Q: A tyrosine on one helix of the target, a flavodoxin-like domain-containing protein from Geovibrionaceae, sits against a 92-residue minibinder.

The target is: MKVLIIYASRYGTTAVIADWIAERLMYEGWETKREEAVKAPSSFSGYDLVLMGSGIYANGFLPELESFIEQRSGELAEVKTAFFGVAMKTESMLVKGKTMGGVQIFEKYAALTGTCIYGEMLHGEMVYAKMTEADKKGMDYFYRMAGFSDLEIAERKKPRSLMNKAEVWAFAENLAKRLMKR

The starting binder is: MKKVDLEEVVELMDLDPEEDAEIIEKLKELVEIVQKMEPGDEEAIEKAAKQYEKIYGLIENEDKKTVLTAMYYTWMYVYGGVPSLYFQNLLN

Computed backbone of the complex, before any changes:
Amino acid sequence: MKVLIIYASRYGTTAVIADWIAERLMYEGWETKREEAVKAPSSFSGYDLVLMGSGIYANGFLPELESFIEQRSGELAEVKTAFFGVAMKTESMLVKGKTMGGVQIFEKYAALTGTCIYGEMLHGEMVYAKMTEADKKGMDYFYRMAGFSDLEIAERKKPRSLMNKAEVWAFAENLAKRLMKR
Amino acid sequence: MKKVDLEEVVELMDLDPEEDAEIIEKLKELVEIVQKMEPGDEEAIEKAAKQYEKIYGLIENEDKKTVLTAMYYTWMYVYGGVPSLYFQNLLN
Repeated sequence: MKVLIIYASRYGTTAVIADWIAERLMYEGWETKREEAVKAPSSFSGYDLVLMGSGIYANGFLPELESFIEQRSGELAEVKTAFFGVAMKTESMLVKGKTMGGVQIFEKYAALTGTCIYGEMLHGEMVYAKMTEADKKGMDYFYRMAGFSDLEIAERKKPRSLMNKAEVWAFAENLAKRLMKR
Repeated sequence: MKKVDLEEVVELMDLDPEEDAEIIEKLKELVEIVQKMEPGDEEAIEKAAKQYEKIYGLIENEDKKTVLTAMYYTWMYVYGGVPSLYFQNLLN
């Protein structure tokens, strides 16, 4: 099996998770190639799967990955696809009778490719100091408007990681089983 | 009570009063919707979402889009009573 992993990462967390997925798939004897969405190959010919993932931004993938899926959807329709999202909160929730968040995020991308076989949310990390200035402005605005105290804000700005390699390898193992099942 | 300071919004988004006049006018309309909003007001929340999408569609700069989006979801959370997946799933 040959897998192309296309990812978008602002802070490096998703790039690490992509490496862990690739490492686990190598135990199956599979070939993997990892590329950022902006550096994606001109053809998906010869791949059995295109796996796509990024950190979750505004209830979706990062803009560069969304643009890749939209622009390349015709080609992605000719290969099996799968998704992963990276977030601090991975579970869906019920909001006024509608399921939101979690794996529900992938439905719009799966509709674009028509070939989705699997998707999962994986835990990431939050490191305020690594954020862009635009993201810091947004988080600072949120903390102030939501009424957090200076002590609460300081605590929330400390590095916090929920990254879990065992979780990521379990995802890769389940993906491999689904791709092998015809 | 004043919920959202439009001059602060303009400053945080680095908007120019002359070049971005259309965006600023639409932001004023969005802020007015939020000003009248009560938690769980589905009609106001839907109007705000539609106005946000119009403003977002006028902006090409990714940093300005990022700041707008963060402020919009903050207003929906604080004033609309809408759970915010934005700030719990952000930035990985």

How is the interface arranged around that tyrosine?

A: It is target Y141, surrounded by binder L12, M71, T74 and W75. The binder's fourth helix lies against that target helix, and its C-terminal tail reaches toward the target loops around Y57 and K89. All structures and binding outcomes here are computed from models, not measured.

Q: Binder Y77 rests on target F142, and binder L85 on target N59, M93 and M100. Is a design with Y77G and L85M likely to gain or lose affinity?

A: Likely neither; predicted affinity holds. G77 has no stable contact, binder V78 loses target M145, and M85 meets target K89 and M93. The ring at 77 seems dispensable, and methionine may stand in for leucine. The start remains the working design.

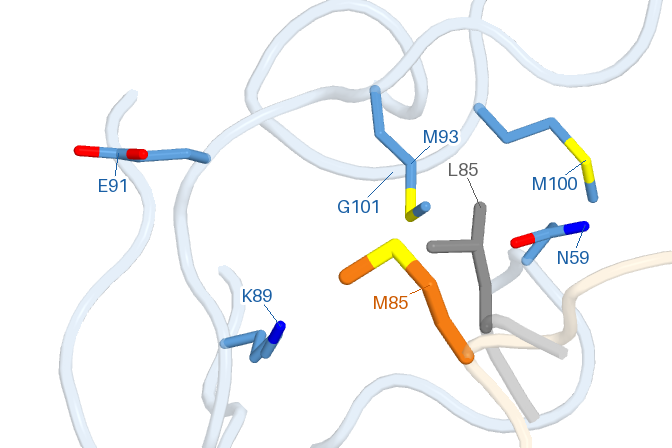
Binder L85M near target K89, M93 and M100, with the old side chain gray, the new one orange and target residues blue. Throughout, dashed lines are the polar contacts of just the one model drawn; the text counts only contacts that most of the models share.

Q: Binder Q88, in the tail, lies against target K89. Does the Q88V design bind more tightly than the working design?

A: No, predicted binding is essentially unchanged, so it is not kept. Valine still meets target K89, and binder Y73 gains a hydrogen bond to the backbone of target A58. The lysine contact apparently needs no side-chain amide.

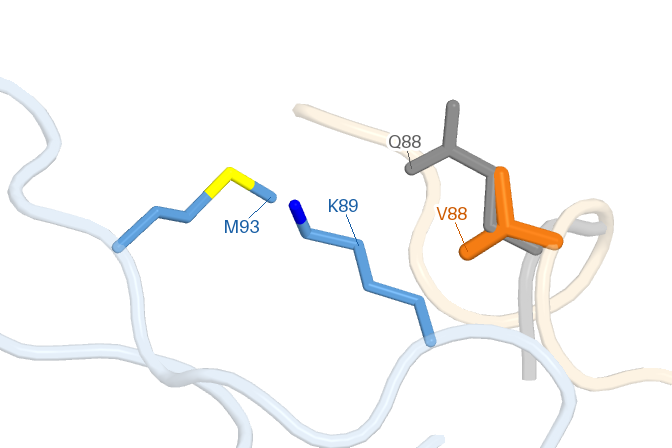
Binder Q88V beside target K89 and M93.

Q: Binder G40, in a loop, grazes target K96, while binder W75 leans on target Y141 and hydrogen-bonds to it. Do G40S and W75M together make a weaker binder?

A: Not weaker, just equivalent in the predictions, and neither is kept. S40 contacts and hydrogen-bonds to target K96, while M75 hardly reaches target Y141. A gain may offset a loss, or both may matter little.

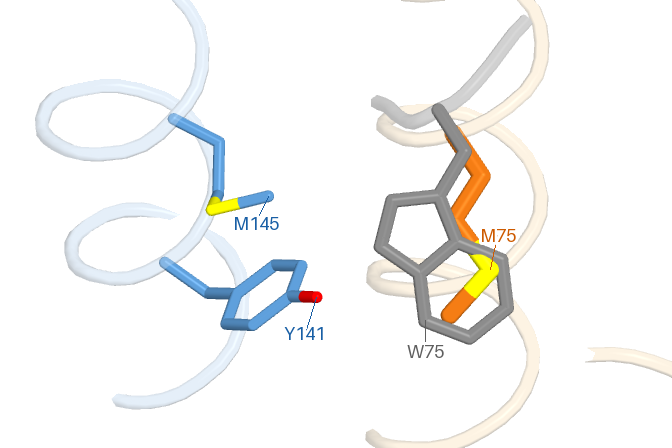
Binder W75M beside target Y141 and M145.

Q: Y77K replaces the binder's helical tyrosine that rests on target F142. Does this design bind less well?

A: No, it is expected to bind just as well, and the working design stays. Lysine still meets target F142, plausibly through its hydrocarbon stem. Binder G40 and L91 gain backbone hydrogen bonds to target K96 and T13, respectively, while binder V78 and L85 lose some packing. Again, the ring seems optional.

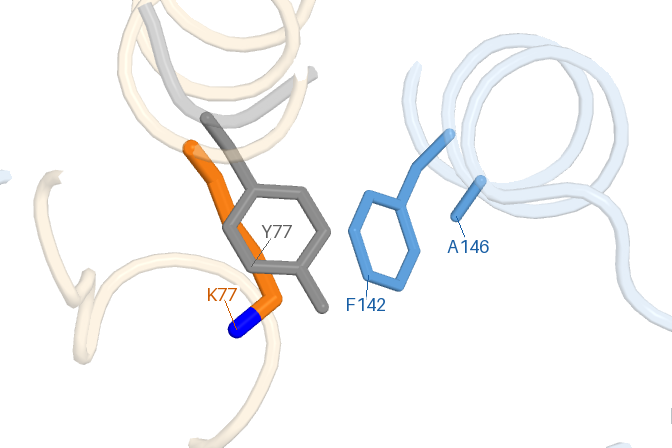
Binder Y77K beside target F142 and A146.

Q: Returning to binder Q88 and its contact with target K89, is Q88M likely to gain or lose affinity?

A: Likely neither; modelled affinity holds, and glutamine stays. Methionine touches target M93 as well as K89. With glutamine, valine and methionine all comparable, this position looks tolerant.

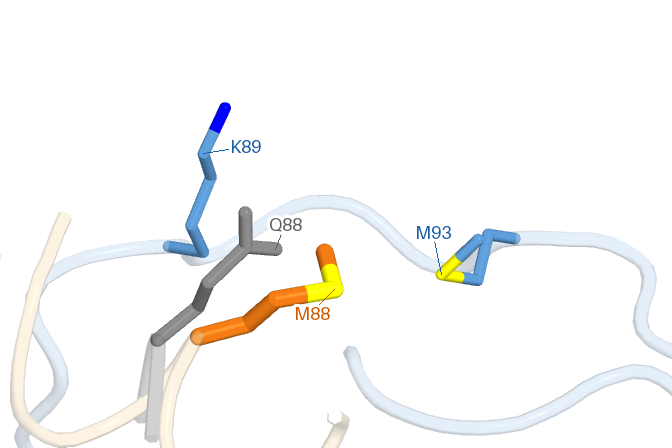
Binder Q88M beside target K89 and M93.

Q: Binder L91, near the tail's end, only brushes target M139. Does the L91S design bind more tightly?

A: Yes, it is predicted to bind more tightly, and it becomes the working design. Serine nestles against target V86 and A87 and hydrogen-bonds to the backbone of target E125. A small hydroxyl side chain probably fits where leucine cannot and satisfies a backbone polar group. Elsewhere, binder N92 reaches target Y11, binder Y77 reaches target A146, and the backbone of binder G40 bonds to target K96.

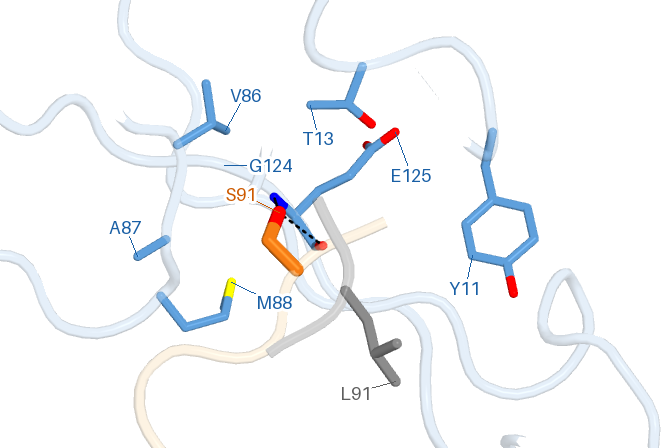
Binder L91S among target Y11, V86, A87 and E125.

Q: Binder G40 now has that bond to target K96, and binder K3, near the N-terminus, skims target M145. Do K3E and G40Q weaken binding?

A: Not weaker, just equivalent as modelled, and neither is carried forward. E3 still only skims target M145, Q40 contacts and hydrogen-bonds to target K96, and binder V78 loses target A146. Trading one bond to that lysine for another probably adds little.

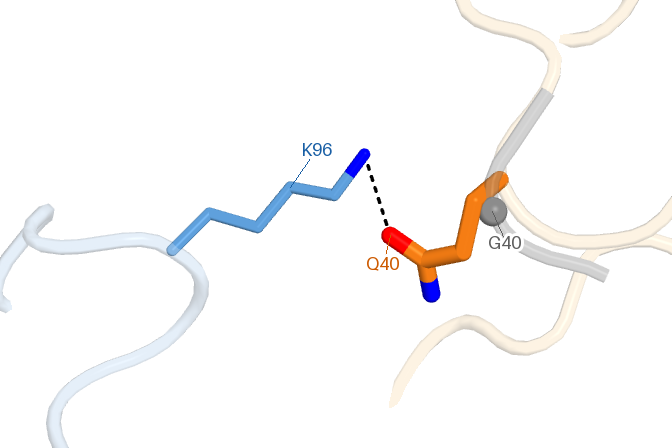
Binder G40Q beside target K96.

Q: In the working design, binder L85 sits against target M93 and M100. Does the L85S design bind less well?

A: Yes, less well by prediction, so leucine stays. Serine makes no lasting contact with the target. These methionines seem to want a sizeable nonpolar partner, which fits the earlier tolerance of L85M.

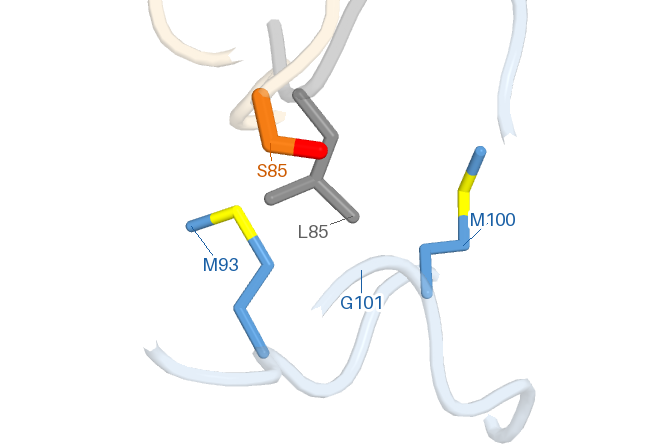
Binder L85S near target M93, M100 and G101.

Q: Binder E8, on the first helix, forms a salt bridge with target R144, and binder D63, on the fourth, touches target A134. Are E8L and D63L together likely to gain or lose affinity?

A: Likely to lose it, according to the models, so both are dropped. L8 only grazes target Y141 and R144, while L63 still meets target A134. Binder G40, P83 and Y86 also lose contacts. The missing salt bridge is a plausible cause, but neither substitution is seen alone.

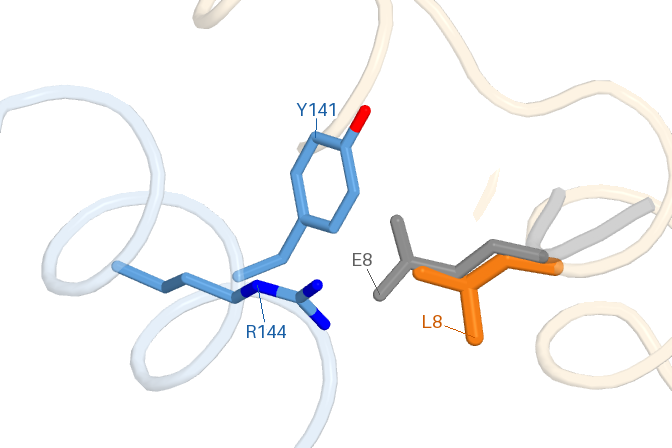
Binder E8L near target Y141 and R144.

Q: Binder E38 lies in a loop, without a stable target contact. Does the E38K design bind more tightly?

A: No, computed binding is essentially unchanged, and glutamate stays. Lysine also finds no partner, though binder K2 now touches target M145. The reversed charge is probably too distant to matter.

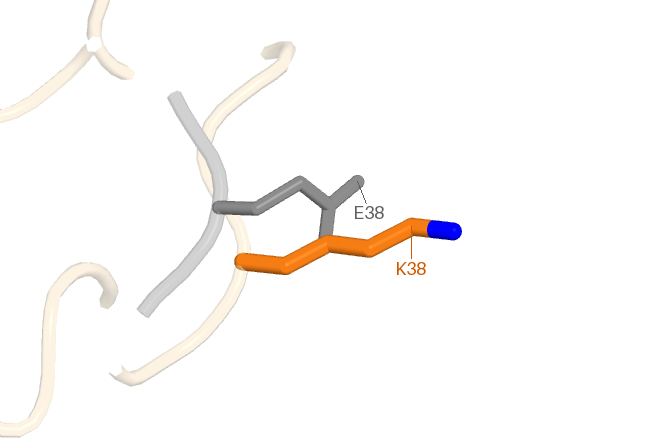
Binder E38K, with no target residue close enough to be drawn.

Q: Binder M71, on the fourth helix, presses against target Y141. Does M71I make a weaker binder?

A: Not weaker, just equivalent in the models, so methionine stays. Isoleucine keeps the contact, although binder W75 no longer rests on that ring. Either nonpolar side chain appears to serve.

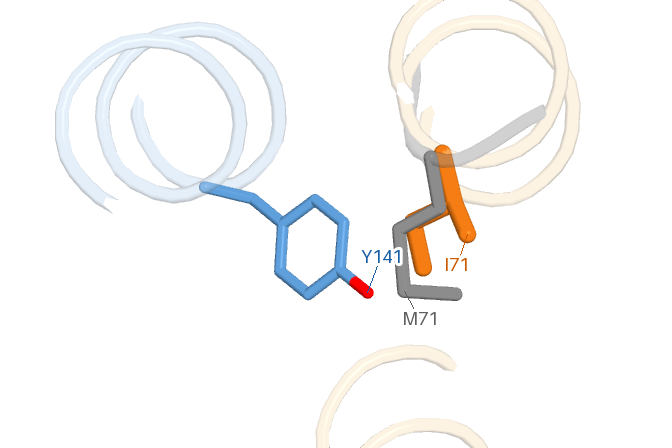
Binder M71I beside target Y141.

Q: Binder T69, on the same helix, scarcely reaches target A58. Does the T69W design bind less well?

A: Yes, it is predicted to bind less well and is set aside. Tryptophan lies against target Y57 and A58, but binder Y86 leaves target A58 and meets target M139, and binder G40 and P83 lose contacts. The bulky ring may compete with the binder's own tail for space.

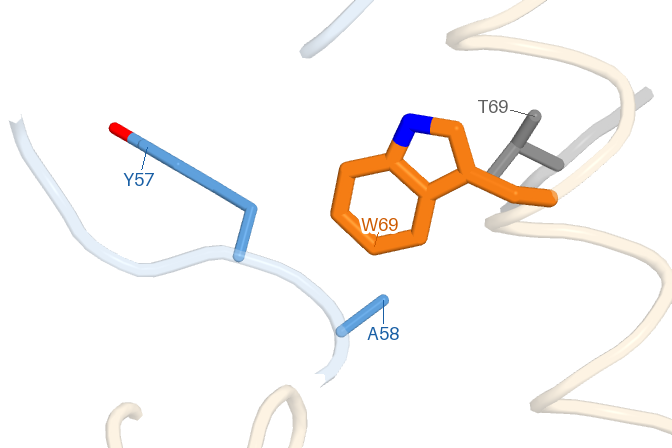
Binder T69W beside target Y57 and A58.

Q: Binder L90, in the tail, touches target M126 and M139. Is L90M likely to gain or lose affinity?

A: Likely neither; computed affinity holds, and leucine stays. Methionine keeps those partners and adds target Y57, M131 and D135. Leucine may already fill this methionine-rich patch well enough.

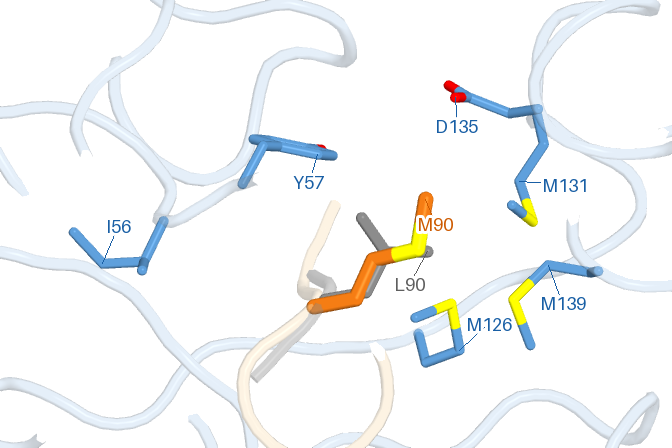
Binder L90M among target Y57, M126, M131 and M139.

Q: Binder T74, on the fourth helix, meets target Y141, F142 and M145, while binder L90 lies against target M126 and M139. Does a design with T74I and L90V bind more tightly?

A: No; predicted binding is far weaker, and neither is kept. I74 retains target Y141 and F142 but loses M145, and V90 only brushes target M126. The binder shifts on the target, its G40, Y77 and V78 losing contacts as its Y73, P83 and L85 gain others. Isoleucine may crowd the helices, or valine may be too short to anchor the tail; the effects cannot be separated.

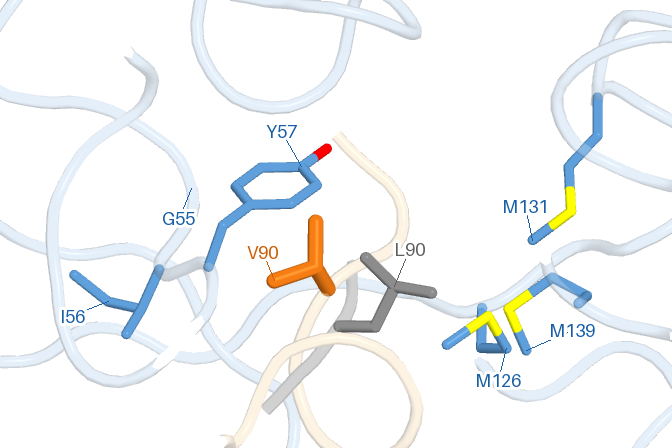
Binder L90V near target Y57, M126, M131 and M139.

Q: Binder N89 touches target I56 and pairs backbones with target M88. Binder N92 touches target Y11, E125, M126 and V127, hydrogen-bonding to the backbones of all but M126. Do N89Y and N92Y make a weaker binder?

A: Not weaker; stronger, in fact, by prediction, and this becomes the working design. Y89 keeps the old contacts, adds target A87, K89, M93 and G101, and hydrogen-bonds to the backbones of target E91 and G102. Y92 lies among target Y11, Y57, M126, M131 and D135. It keeps the backbone bond to target E125 and gains a hydrogen bond to target D135, giving up those to target Y11 and V127. Binder G40 loses its bond to target K96, and binder Y77 leaves target A146. Tyrosine probably fills more space while still offering a polar tip, though neither substitution can be credited alone.

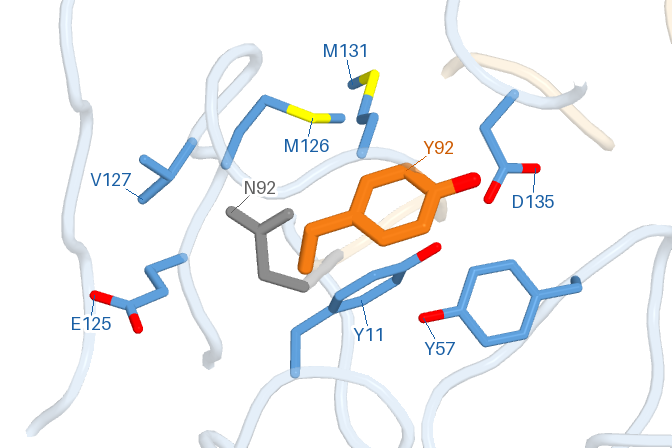
Binder N92Y among target Y11, Y57, E125, M126 and D135.

Q: Which design is best overall?

A: The one carrying L91S, N89Y and N92Y, which is predicted to bind far better than the start, with a confidently modelled interface.

Its sequence is: MKKVDLEEVVELMDLDPEEDAEIIEKLKELVEIVQKMEPGDEEAIEKAAKQYEKIYGLIENEDKKTVLTAMYYTWMYVYGGVPSLYFQYLSY

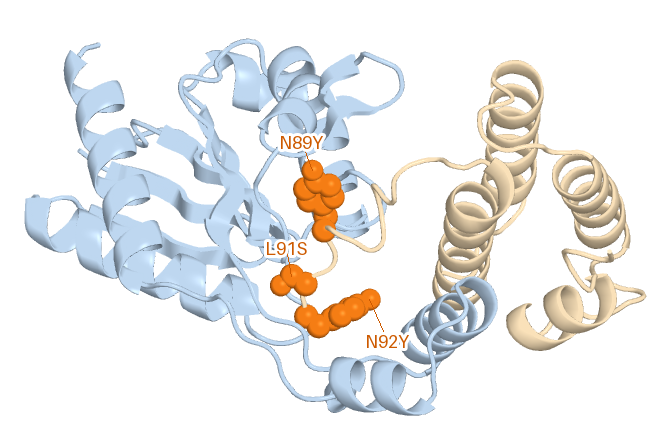
The whole final complex, with the target pale blue, the binder pale orange and the side chains that differ from the start as orange spheres.

Q: What does this target want from a binder?

A: The predictions favor a helix laid along target A134 to A146, followed by a closely fitted tail. In the binder's tail, they favor serine at 91 to reach the target backbone, tyrosines together at 89 and 92, and leucine or methionine at 85 and 90 against the target's methionines. On the binder's helices, they support a nonpolar residue at 71 against target Y141 and, with less certainty, keeping T74 and the salt bridge from E8 to target R144. Binder positions 38, 40, 77 and 88 look tolerant. The predictions argue against a small polar residue at 85, a bulky ring at 69, E8L with D63L, and above all T74I with L90V.